Researcher: The target is nitric oxide synthase from Burkholderiales, possibly just one domain of it: MSTPSKLLILVGTMTNTAEYVAQAIEMDCADLVSSIEVRLMDGLGIQVFEEDALYVICTSTYGAGDVPDNARHLYESLASEPKYLGSVRYGVIALGDSVYPQTFCNGGLRFDERLADLGAVRIGEVFRHDASAGTEPEVVCTAWAREWLAFALNATT

The starting binder is a nanobody: QVQLQESGGGLVQAGGSLRLSCAASGRTDSISLLGWYRQAPGKERELVATIFSVGSAMYADSVRGRFTIARDNAKNTVYLQMNSLNPEDTAVYYCNAQSLRRGSADADEYWGQGTQVTVSS

Computed backbone of the complex, before any changes:
Amino acid sequence: MSTPSKLLILVGTMTNTAEYVAQAIEMDCADLVSSIEVRLMDGLGIQVFEEDALYVICTSTYGAGDVPDNARHLYESLASEPKYLGSVRYGVIALGDSVYPQTFCNGGLRFDERLADLGAVRIGEVFRHDASAGTEPEVVCTAWAREWLAFALNATT
Amino acid sequence: QVQLQESGGGLVQAGGSLRLSCAASGRTDSISLLGWYRQAPGKERELVATIFSVGSAMYADSVRGRFTIARDNAKNTVYLQMNSLNPEDTAVYYCNAQSLRRGSADADEYWGQGTQVTVSS
């Protein structure tokens, strides 16, 4: 019998929106895996990707398209301490606001680019949520995450 | 129960385009994933593309950039636009729908009858 999979949601946020999204996913998707952990990126390094988990990067965009402050150490470690991440399977929830079109969702897109450069395998497209869309991020991101997780679990078996 | 009806297959020259459609009927409000698989002669069935109810898509590497999947949730129809076709794309294309269950990672899975796509060189 295989061990049930777990989901690790890594959260980059300046306010609380990405954390609220991750918490909503944890609550709604608890029936799909044995374990879901929401972990803020504060102080994390590339070593976080050594865990036996599916990963979701859930992050906002700050300033001129930067990662949030709490995500900076992890983001920088992907360039300064590179290692091959070919066994890593991940999804991305990129939060942004189309009022700022030049930097829309760049926080999540920057993470995706570095993970892919290290050989990590993204499952599905980067999921972009637009604060200006008139949709609630917790609702749409949870709907995405449920379908994503079901697909990812079937793809890994 | 969900029923799937494919259309749009046929014969096309290399470099050409086709658009496949798949209409879902029955308990369509339960459908989470809609997509396309293909099976070439002598090969196993493989994923081509799938699209989530929220519009997020996944593509096989061999078709990325050439094929586009789209979904109309109001009509419960999924489309596959296939451009820059080559002979390796020759296969029977099957529509697939998955309905997610509460309480498990398992999904109920439904298949269409298949539509033949043949790409001549």
């Amino acid at each position: 019998m295989s061990t049930p999979s777990k989901l690790l949601i890594l959260v980059g946020t300046m306010t609380n929106t990405a954390e609220y999204v991750a918490q909503a996913i944890e609550m709604d998707c608890a029936d799909l895996v044995s374990s879901i952990e929401v972990r803020l990126m504060d102080g994390l390094g590339i070593q976080v990707f050594e865990e036996d988990a599916l990963y979701v990067i859930c992050t906002s965009t700050y300033g001129a398209g930067d990662v949030p402050d709490n995500a900076r150490h992890l983001y920088e470690s992907l360039a300064s301490e590179p290692k091959y991440l070919g066994s890593v399977r991940y999804g991305v929830i990129a939060l942004g606001d189309s009022v700022y079109p030049q930097t829309f969702c760049n926080g999540g897109l920057r993470f995706d680019e570095r993970l892919a450069d290290l050989g990590a395998v993204r499952i599905g497209e980067v999921f972009r949520h637009d604060a200006s869309a008139g949709t609630e991020p917790e609702v749409v991101c949870t709907a995405w995450a449920r379908e994503w997780l079901a697909f990812a679990l079937n793809a890994t078996t | 129960q969900v029923q799937l009806q494919e259309s749009g297959g046929g014969l096309v020259q290399a470099g050409g385009s086709l658009r496949l459609s798949c209409a879902a009927s029955g308990r369509t409000d339960s459908i989470s994933l809609l997509g396309w698989y293909r099976q070439a002669p002598g090969k196993e069935r493989e994923l081509v593309a799938t699209i989530f109810s929220v519009g997020s898509a996944m593509y096989a590497d061999s078709v990325r950039g050439r094929f586009t999947i789209a979904r109309d949730n109001a009509k419960n129809t999924v489309y596959l636009q296939m451009n820059s076709l080559n002979p390796e794309d020759t296969a029977v294309y099957y529509c697939n729908a998955q309905s997610l269950r509460r309480g498990s990672a398992d999904a109920d899975e439904y298949w269409g009858q298949g539509t033949q796509v043949t790409v001549s060189s």

Where do they meet?

Modeller: The site centres on a target helix bearing Trp144, Glu147 and Phe151, flanked by Phe127 on a strand and loops around Leu32 and Glu125. The binder reaches it mainly through CDR2, with help from CDR1, CDR3 and the framework. Numbering runs sequentially along each chain, not by an antibody scheme. Every structure and binding outcome here is computed, not measured.

Researcher: What is the expected affinity change for the candidate with binder swaps F52V and A57I?

Modeller: A large decrease, so neither is kept. In CDR2, Phe52 rests against the target's Trp144, Glu147, Trp148 and Phe151, while Ala57 shares a backbone hydrogen bond with target Glu125. The candidate has no reliable binding pose. Losing the ring is a plausible cause, but the two swaps can't be separated.

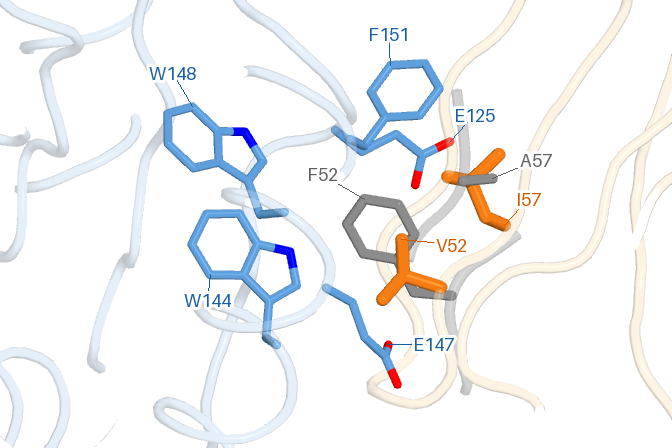
F52V and A57I overlaid on the earlier pose, with old side chains gray, new ones orange, and target Glu125, Trp144, Glu147, Trp148 and Phe151 blue. In every panel, a dashed line is a polar contact in that particular model; the description keeps to bonds found in a majority of the models.

Researcher: I'd welcome your opinion on whether F52W with L100Y pushes affinity up or down.

Modeller: Far down, in the prediction, so the starting design stays. Tryptophan enlarges the ring at binder position 52, and tyrosine replaces a CDR3 leucine lying against target Arg146, Glu147 and Ala150. Crowding is possible, but no trustworthy pose emerges to show it.

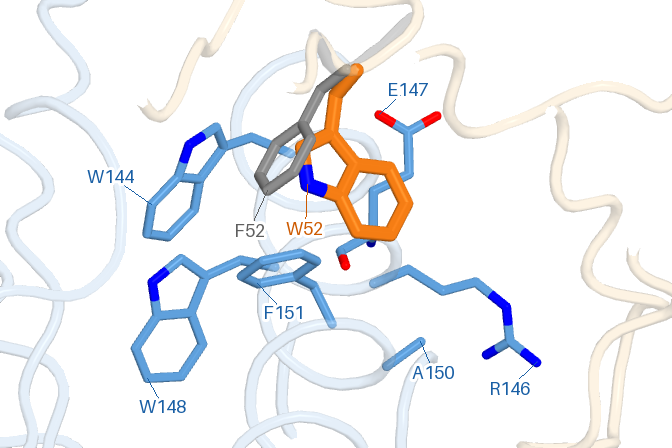
F52W overlaid on the earlier pose, near target Trp144, Glu147, Trp148 and Phe151.

Researcher: Which direction does the predicted affinity move with A107L?

Modeller: Upward, making this the best design so far. Ala107 in CDR3 has no lasting contact, whereas leucine reaches target Ala150 and Asn154. Binder Ala105 also gains contact with target Leu32 and a backbone hydrogen bond to Asn154, though the framework loses touch with target Phe151. The longer nonpolar side chain probably anchors CDR3 to the helix.

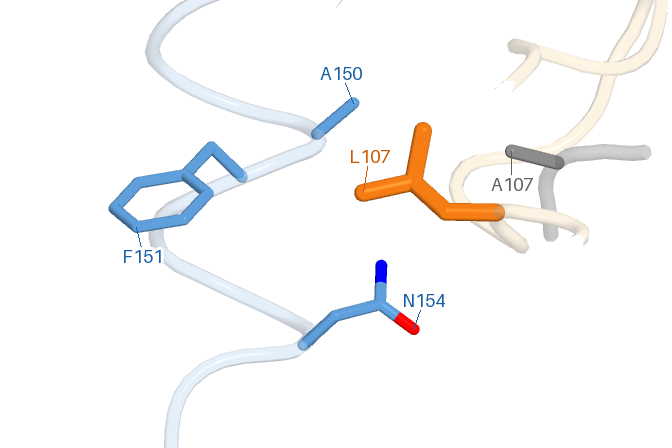
A107L beside target Ala150, Phe151 and Asn154.

Researcher: What does adding A105L do to the strength of the complex?

Modeller: It is predicted to weaken it, so alanine stays. This CDR3 position keeps its contact with target Leu32 and its backbone bond to Asn154, but no longer touches Leu153. Binder Ser32 also loses a hydrogen bond to target Glu147. A small side chain seems to fit better here.

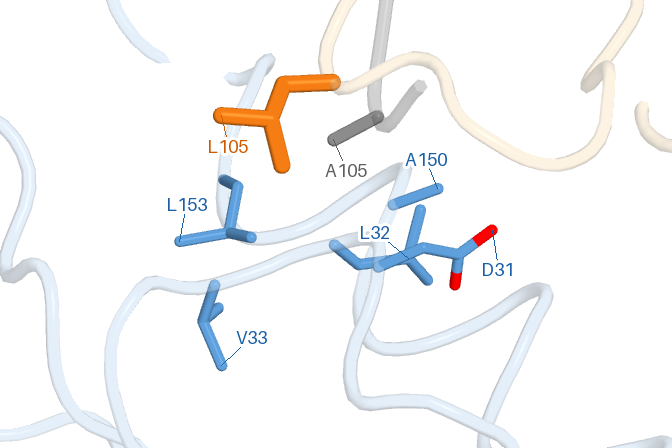
A105L among target Asp31, Leu32, Val33, Ala150 and Leu153.

Researcher: What affinity change is expected for L100Y alone?

Modeller: A large decrease, and it is dropped. In the best design so far, Leu100 touches only target Ala150. Tyrosine adds target Leu32 and Arg146, but binder Ala105 loses its contact with Leu32, and binder Arg102 ends up near the similarly positive Arg146. That disturbance may outweigh the added contact.

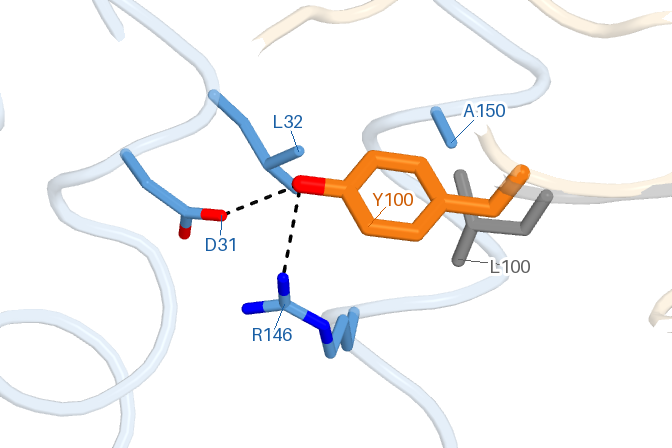
L100Y with target Asp31, Leu32, Arg146 and Ala150.

Researcher: Would you say S56K pushes affinity up or down?

Modeller: Sharply down, as modelled, so serine stays. Ser56 in CDR2 only grazes target Glu125, Phe127 and Trp144. Lysine lies against the two rings, while binder Leu100 loses target Ala150. Lysine forms no salt bridge, so partly shielding its charge from water may be costly.

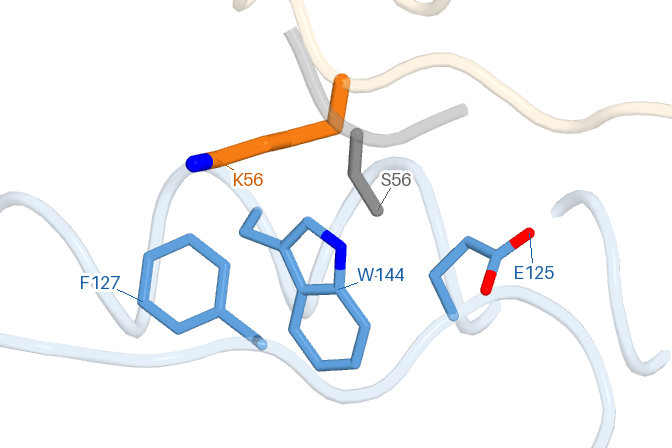
S56K near target Glu125, Phe127 and Trp144.

Researcher: Which way does the computed affinity move with L33Y?

Modeller: It stays about where it is, and the swap isn't kept. Leu33 in CDR1 touches target Phe151. Tyrosine touches both Glu147 and Phe151 and hydrogen-bonds to their backbone. CDR2 gains hydrogen bonds too, but CDR3 gives up contacts with target Leu32 and Ala150, so gains and losses may cancel.

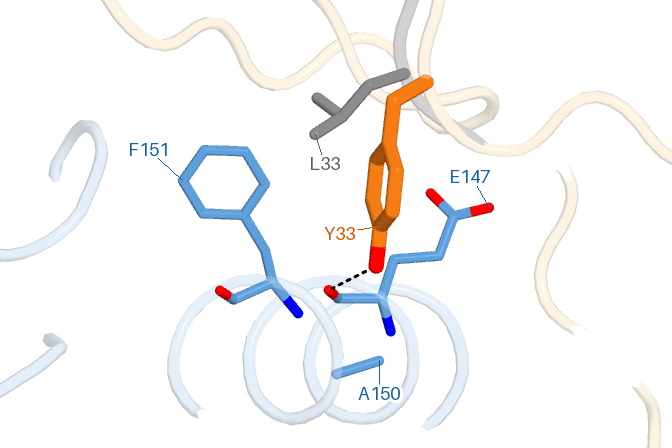
L33Y beside target Glu147, Ala150 and Phe151.

Researcher: What does F52T do to the modelled strength of the complex?

Modeller: It weakens it greatly, so phenylalanine stays. With small, polar threonine replacing the ring that spans target Trp144, Glu147, Trp148 and Phe151, the binder cannot be placed reliably. Since this swap comes alone, it suggests that the interface depends on filling that largely aromatic patch.

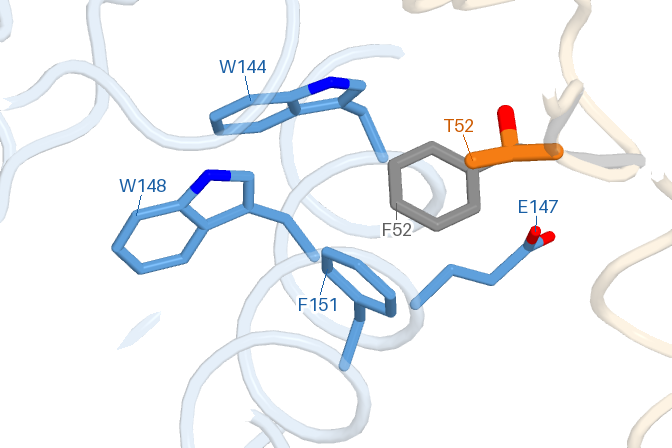
F52T overlaid on the earlier pose, with target Trp144, Glu147, Trp148 and Phe151.

Researcher: What is the expected affinity change for D106G?

Modeller: None to speak of, and aspartate stays. Either residue at this CDR3 position merely brushes target Asn154. Elsewhere, binder Met58 gains target Glu125 and binder Leu100 loses target Ala150. The acidic side chain appears to contribute little.

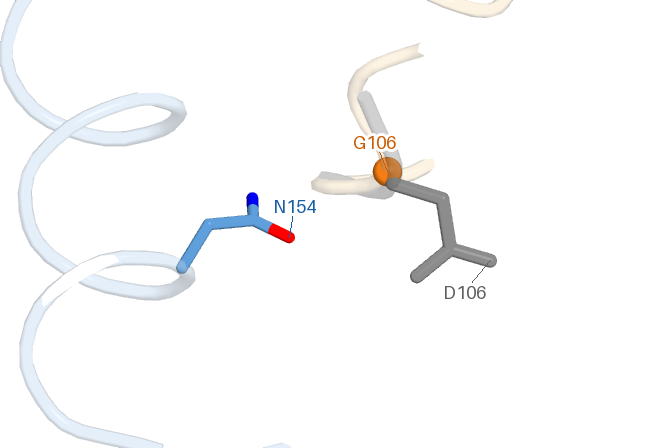
D106G next to target Asn154.

Researcher: In your view, does L33M with M58F push affinity up or down?

Modeller: Up, by prediction, and both join A107L in the best design so far. Met33 touches target Phe151 as leucine does. In CDR2, Phe58 keeps methionine's contacts with target Gly124 and Phe151 and adds Ile123. Framework residues Leu47 and Thr50 regain target Phe151, and binder Val54 regains target Phe127. Snugger nonpolar packing may explain the gain, but neither swap can take the credit alone.

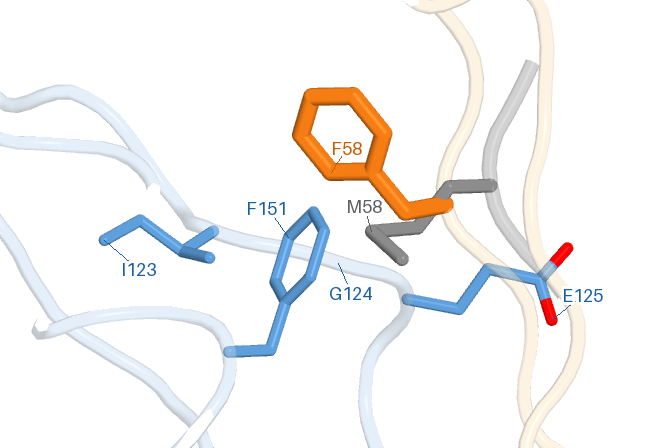
M58F with target Ile123, Gly124, Glu125 and Phe151.

Researcher: Which direction does the predicted affinity move with A57G?

Modeller: Nowhere much, so alanine stays. The bond to target Glu125 runs backbone to backbone and survives removal of the methyl group. Binder Tyr59 gains contact with Glu125, including a hydrogen bond, perhaps offsetting the bond lost between binder Ser56 and target Trp144.

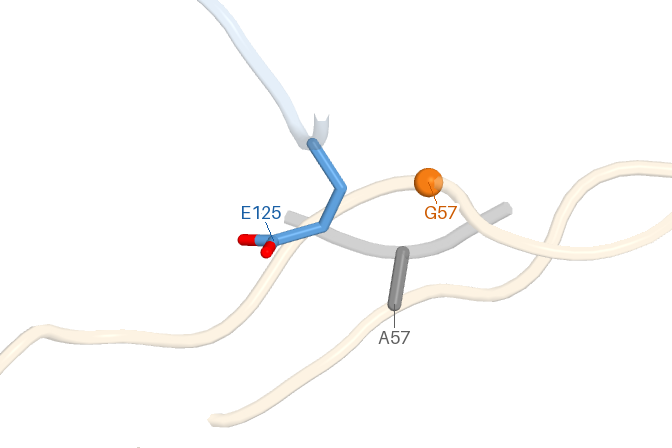
A57G beside target Glu125.

Researcher: What does F58N do to the strength of the complex?

Modeller: It weakens the modelled complex and is dropped. Asparagine still touches target Gly124 and hydrogen-bonds to the backbone of Glu125, but gives up the ring's contacts with Ile123 and Phe151. Binder Ala57 loses its backbone bond to Glu125, and binder Met33 slips off Phe151. A polar amide seems a poor cover for this nonpolar surface.

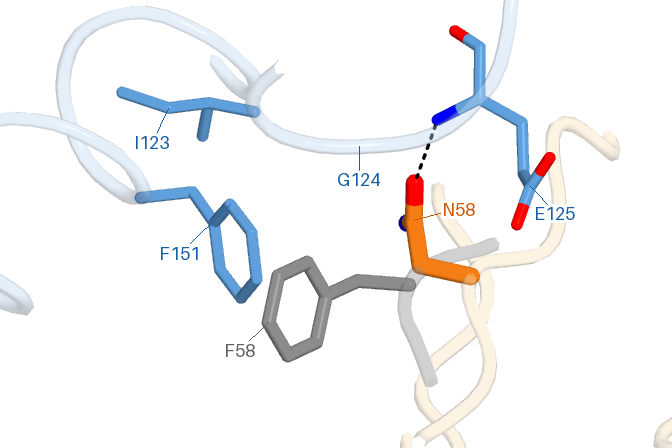
F58N near target Ile123, Gly124, Glu125 and Phe151.

Researcher: What affinity change is expected for A57V?

Modeller: A decrease, so alanine stays. Valine preserves the backbone bond to target Glu125 and also presses against that residue, while binder Val54 loses target Phe127. Since glycine is tolerated, a branched side chain may simply sit awkwardly where the two backbones meet.

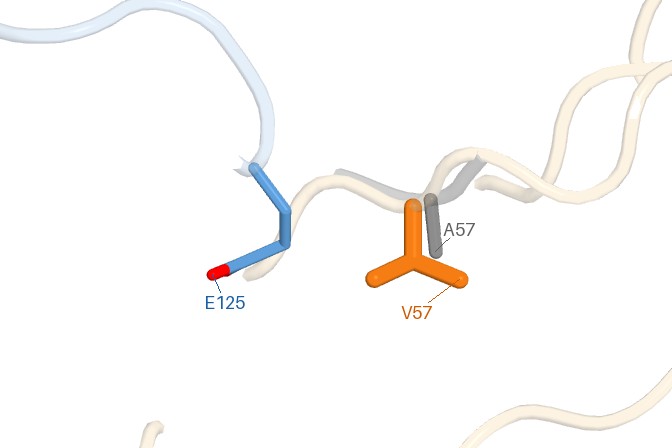
A57V beside target Glu125.

Researcher: I'd welcome your opinion on whether F58V pushes affinity up or down.

Modeller: Up, according to the prediction, so Val58 enters the best design so far. Valine keeps phenylalanine's contacts with target Gly124 and Phe151 but drops Ile123, and binder Val54 loses target Phe127. Those losses don't explain the gain. A compact nonpolar group may fit with less strain.

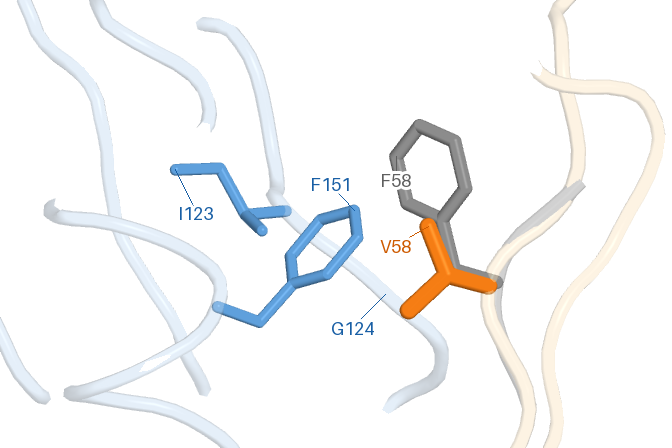
F58V with target Ile123, Gly124 and Phe151.

Researcher: Which way does the computed affinity move with S32K?

Modeller: It hardly moves, and serine stays. Both residues at this CDR1 position lie against target Glu147. Despite the opposite charges, lysine forms no salt bridge with it, which may be why nothing is gained.

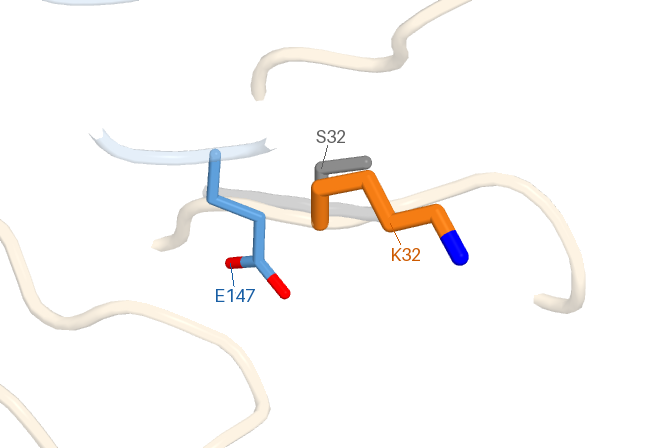
S32K next to target Glu147.

Researcher: What do M33F and F52L together do to the strength of the complex?

Modeller: They are predicted to weaken it, and neither is kept. Binder Phe33 adds target Glu147 to the existing Phe151 contact. Binder Leu52, however, retains only Glu147, losing Trp144, Trp148 and Phe151. The missing aromatic packing is the likelier cause, given F52T, though this pair doesn't isolate it.

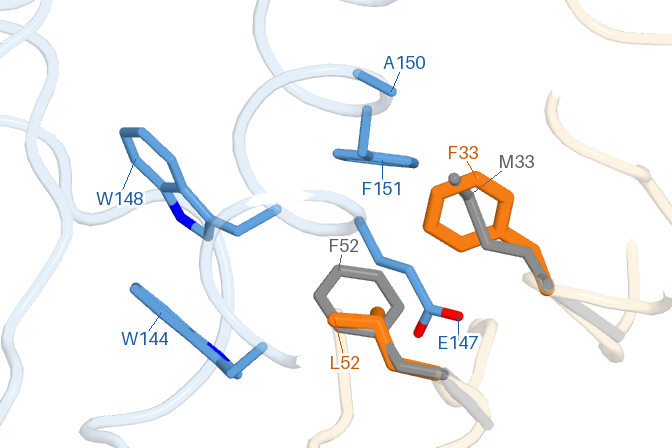
F52L and M33F among target Trp144, Glu147, Trp148, Ala150 and Phe151.

Researcher: What is the expected affinity change for L100F?

Modeller: Little or none, so leucine stays. Phenylalanine keeps target Arg146 and Ala150 but not Leu32. CDR3 loses backbone hydrogen bonds to target Asp31 and Asn154, while new packing appears at target Asp31 and Phe127. The contrast with L100Y points to tyrosine's hydroxyl more than its ring, although those candidates differ elsewhere too.

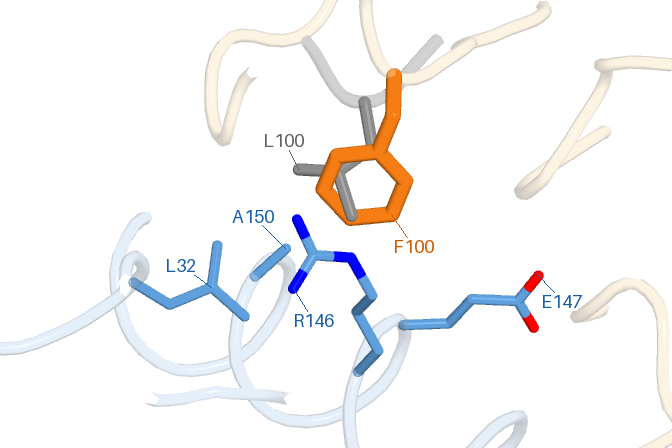
L100F with target Leu32, Arg146, Glu147 and Ala150.

Researcher: Would you say S32A pushes affinity up or down?

Modeller: Neither, it seems from the prediction, and serine stays. Alanine touches target Glu147 just as serine does, while binder Val54 gains target Phe127 and binder Leu100 loses target Ala150. The serine hydroxyl looks dispensable.

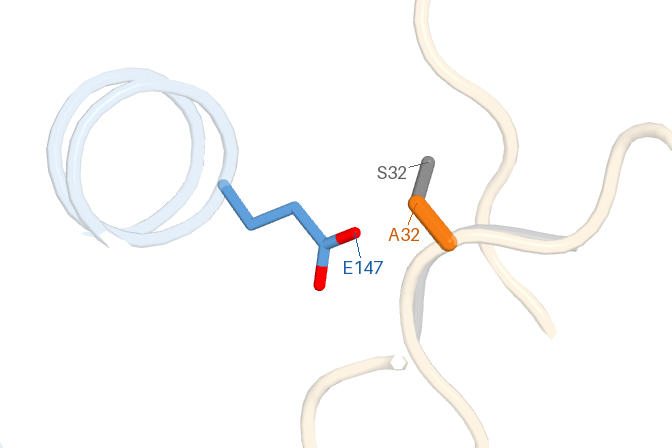
S32A next to target Glu147.

Researcher: Which design comes out best overall?

Modeller: The one carrying L33M, M58V and A107L, which is predicted to bind far better than the start and has a confidently modelled interface. Its sequence is: QVQLQESGGGLVQAGGSLRLSCAASGRTDSISMLGWYRQAPGKERELVATIFSVGSAVYADSVRGRFTIARDNAKNTVYLQMNSLNPEDTAVYYCNAQSLRRGSADLDEYWGQGTQVTVSS

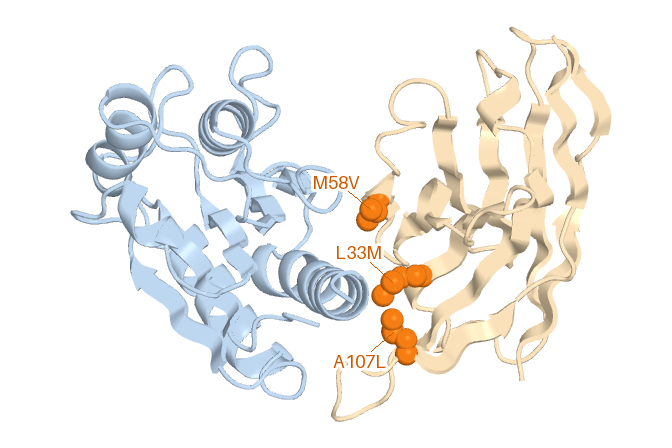
The whole final complex, with the target pale blue, the binder pale orange and the side chains changed by L33M, M58V and A107L as orange spheres.

Researcher: What does this target want from a binder?

Modeller: The predictions favor nonpolar cover for its helix, centred on binder Phe52 against target Trp144, Glu147, Trp148 and Phe151. Beside that, they favor a compact hydrophobic residue at binder position 58, with valine ahead of phenylalanine and asparagine behind both. Binder Met33 shares the Phe151 surface, though its own benefit is never isolated.

In CDR3, they favor leucine at 107 to reach target Ala150 and Asn154, a small alanine at 105, and leucine or phenylalanine at 100. Binder position 57 does best as alanine or glycine, pairing its backbone with target Glu125. Binder positions 32 and 106 seem indifferent to the swaps tried.

They argue against replacing Phe52, and against lysine at 56, valine at 57, asparagine at 58, tyrosine at 100 or leucine at 105. Extra contacts alone are a poor guide to predicted affinity, since a side chain that touches more of the target can cost other binder residues their hold.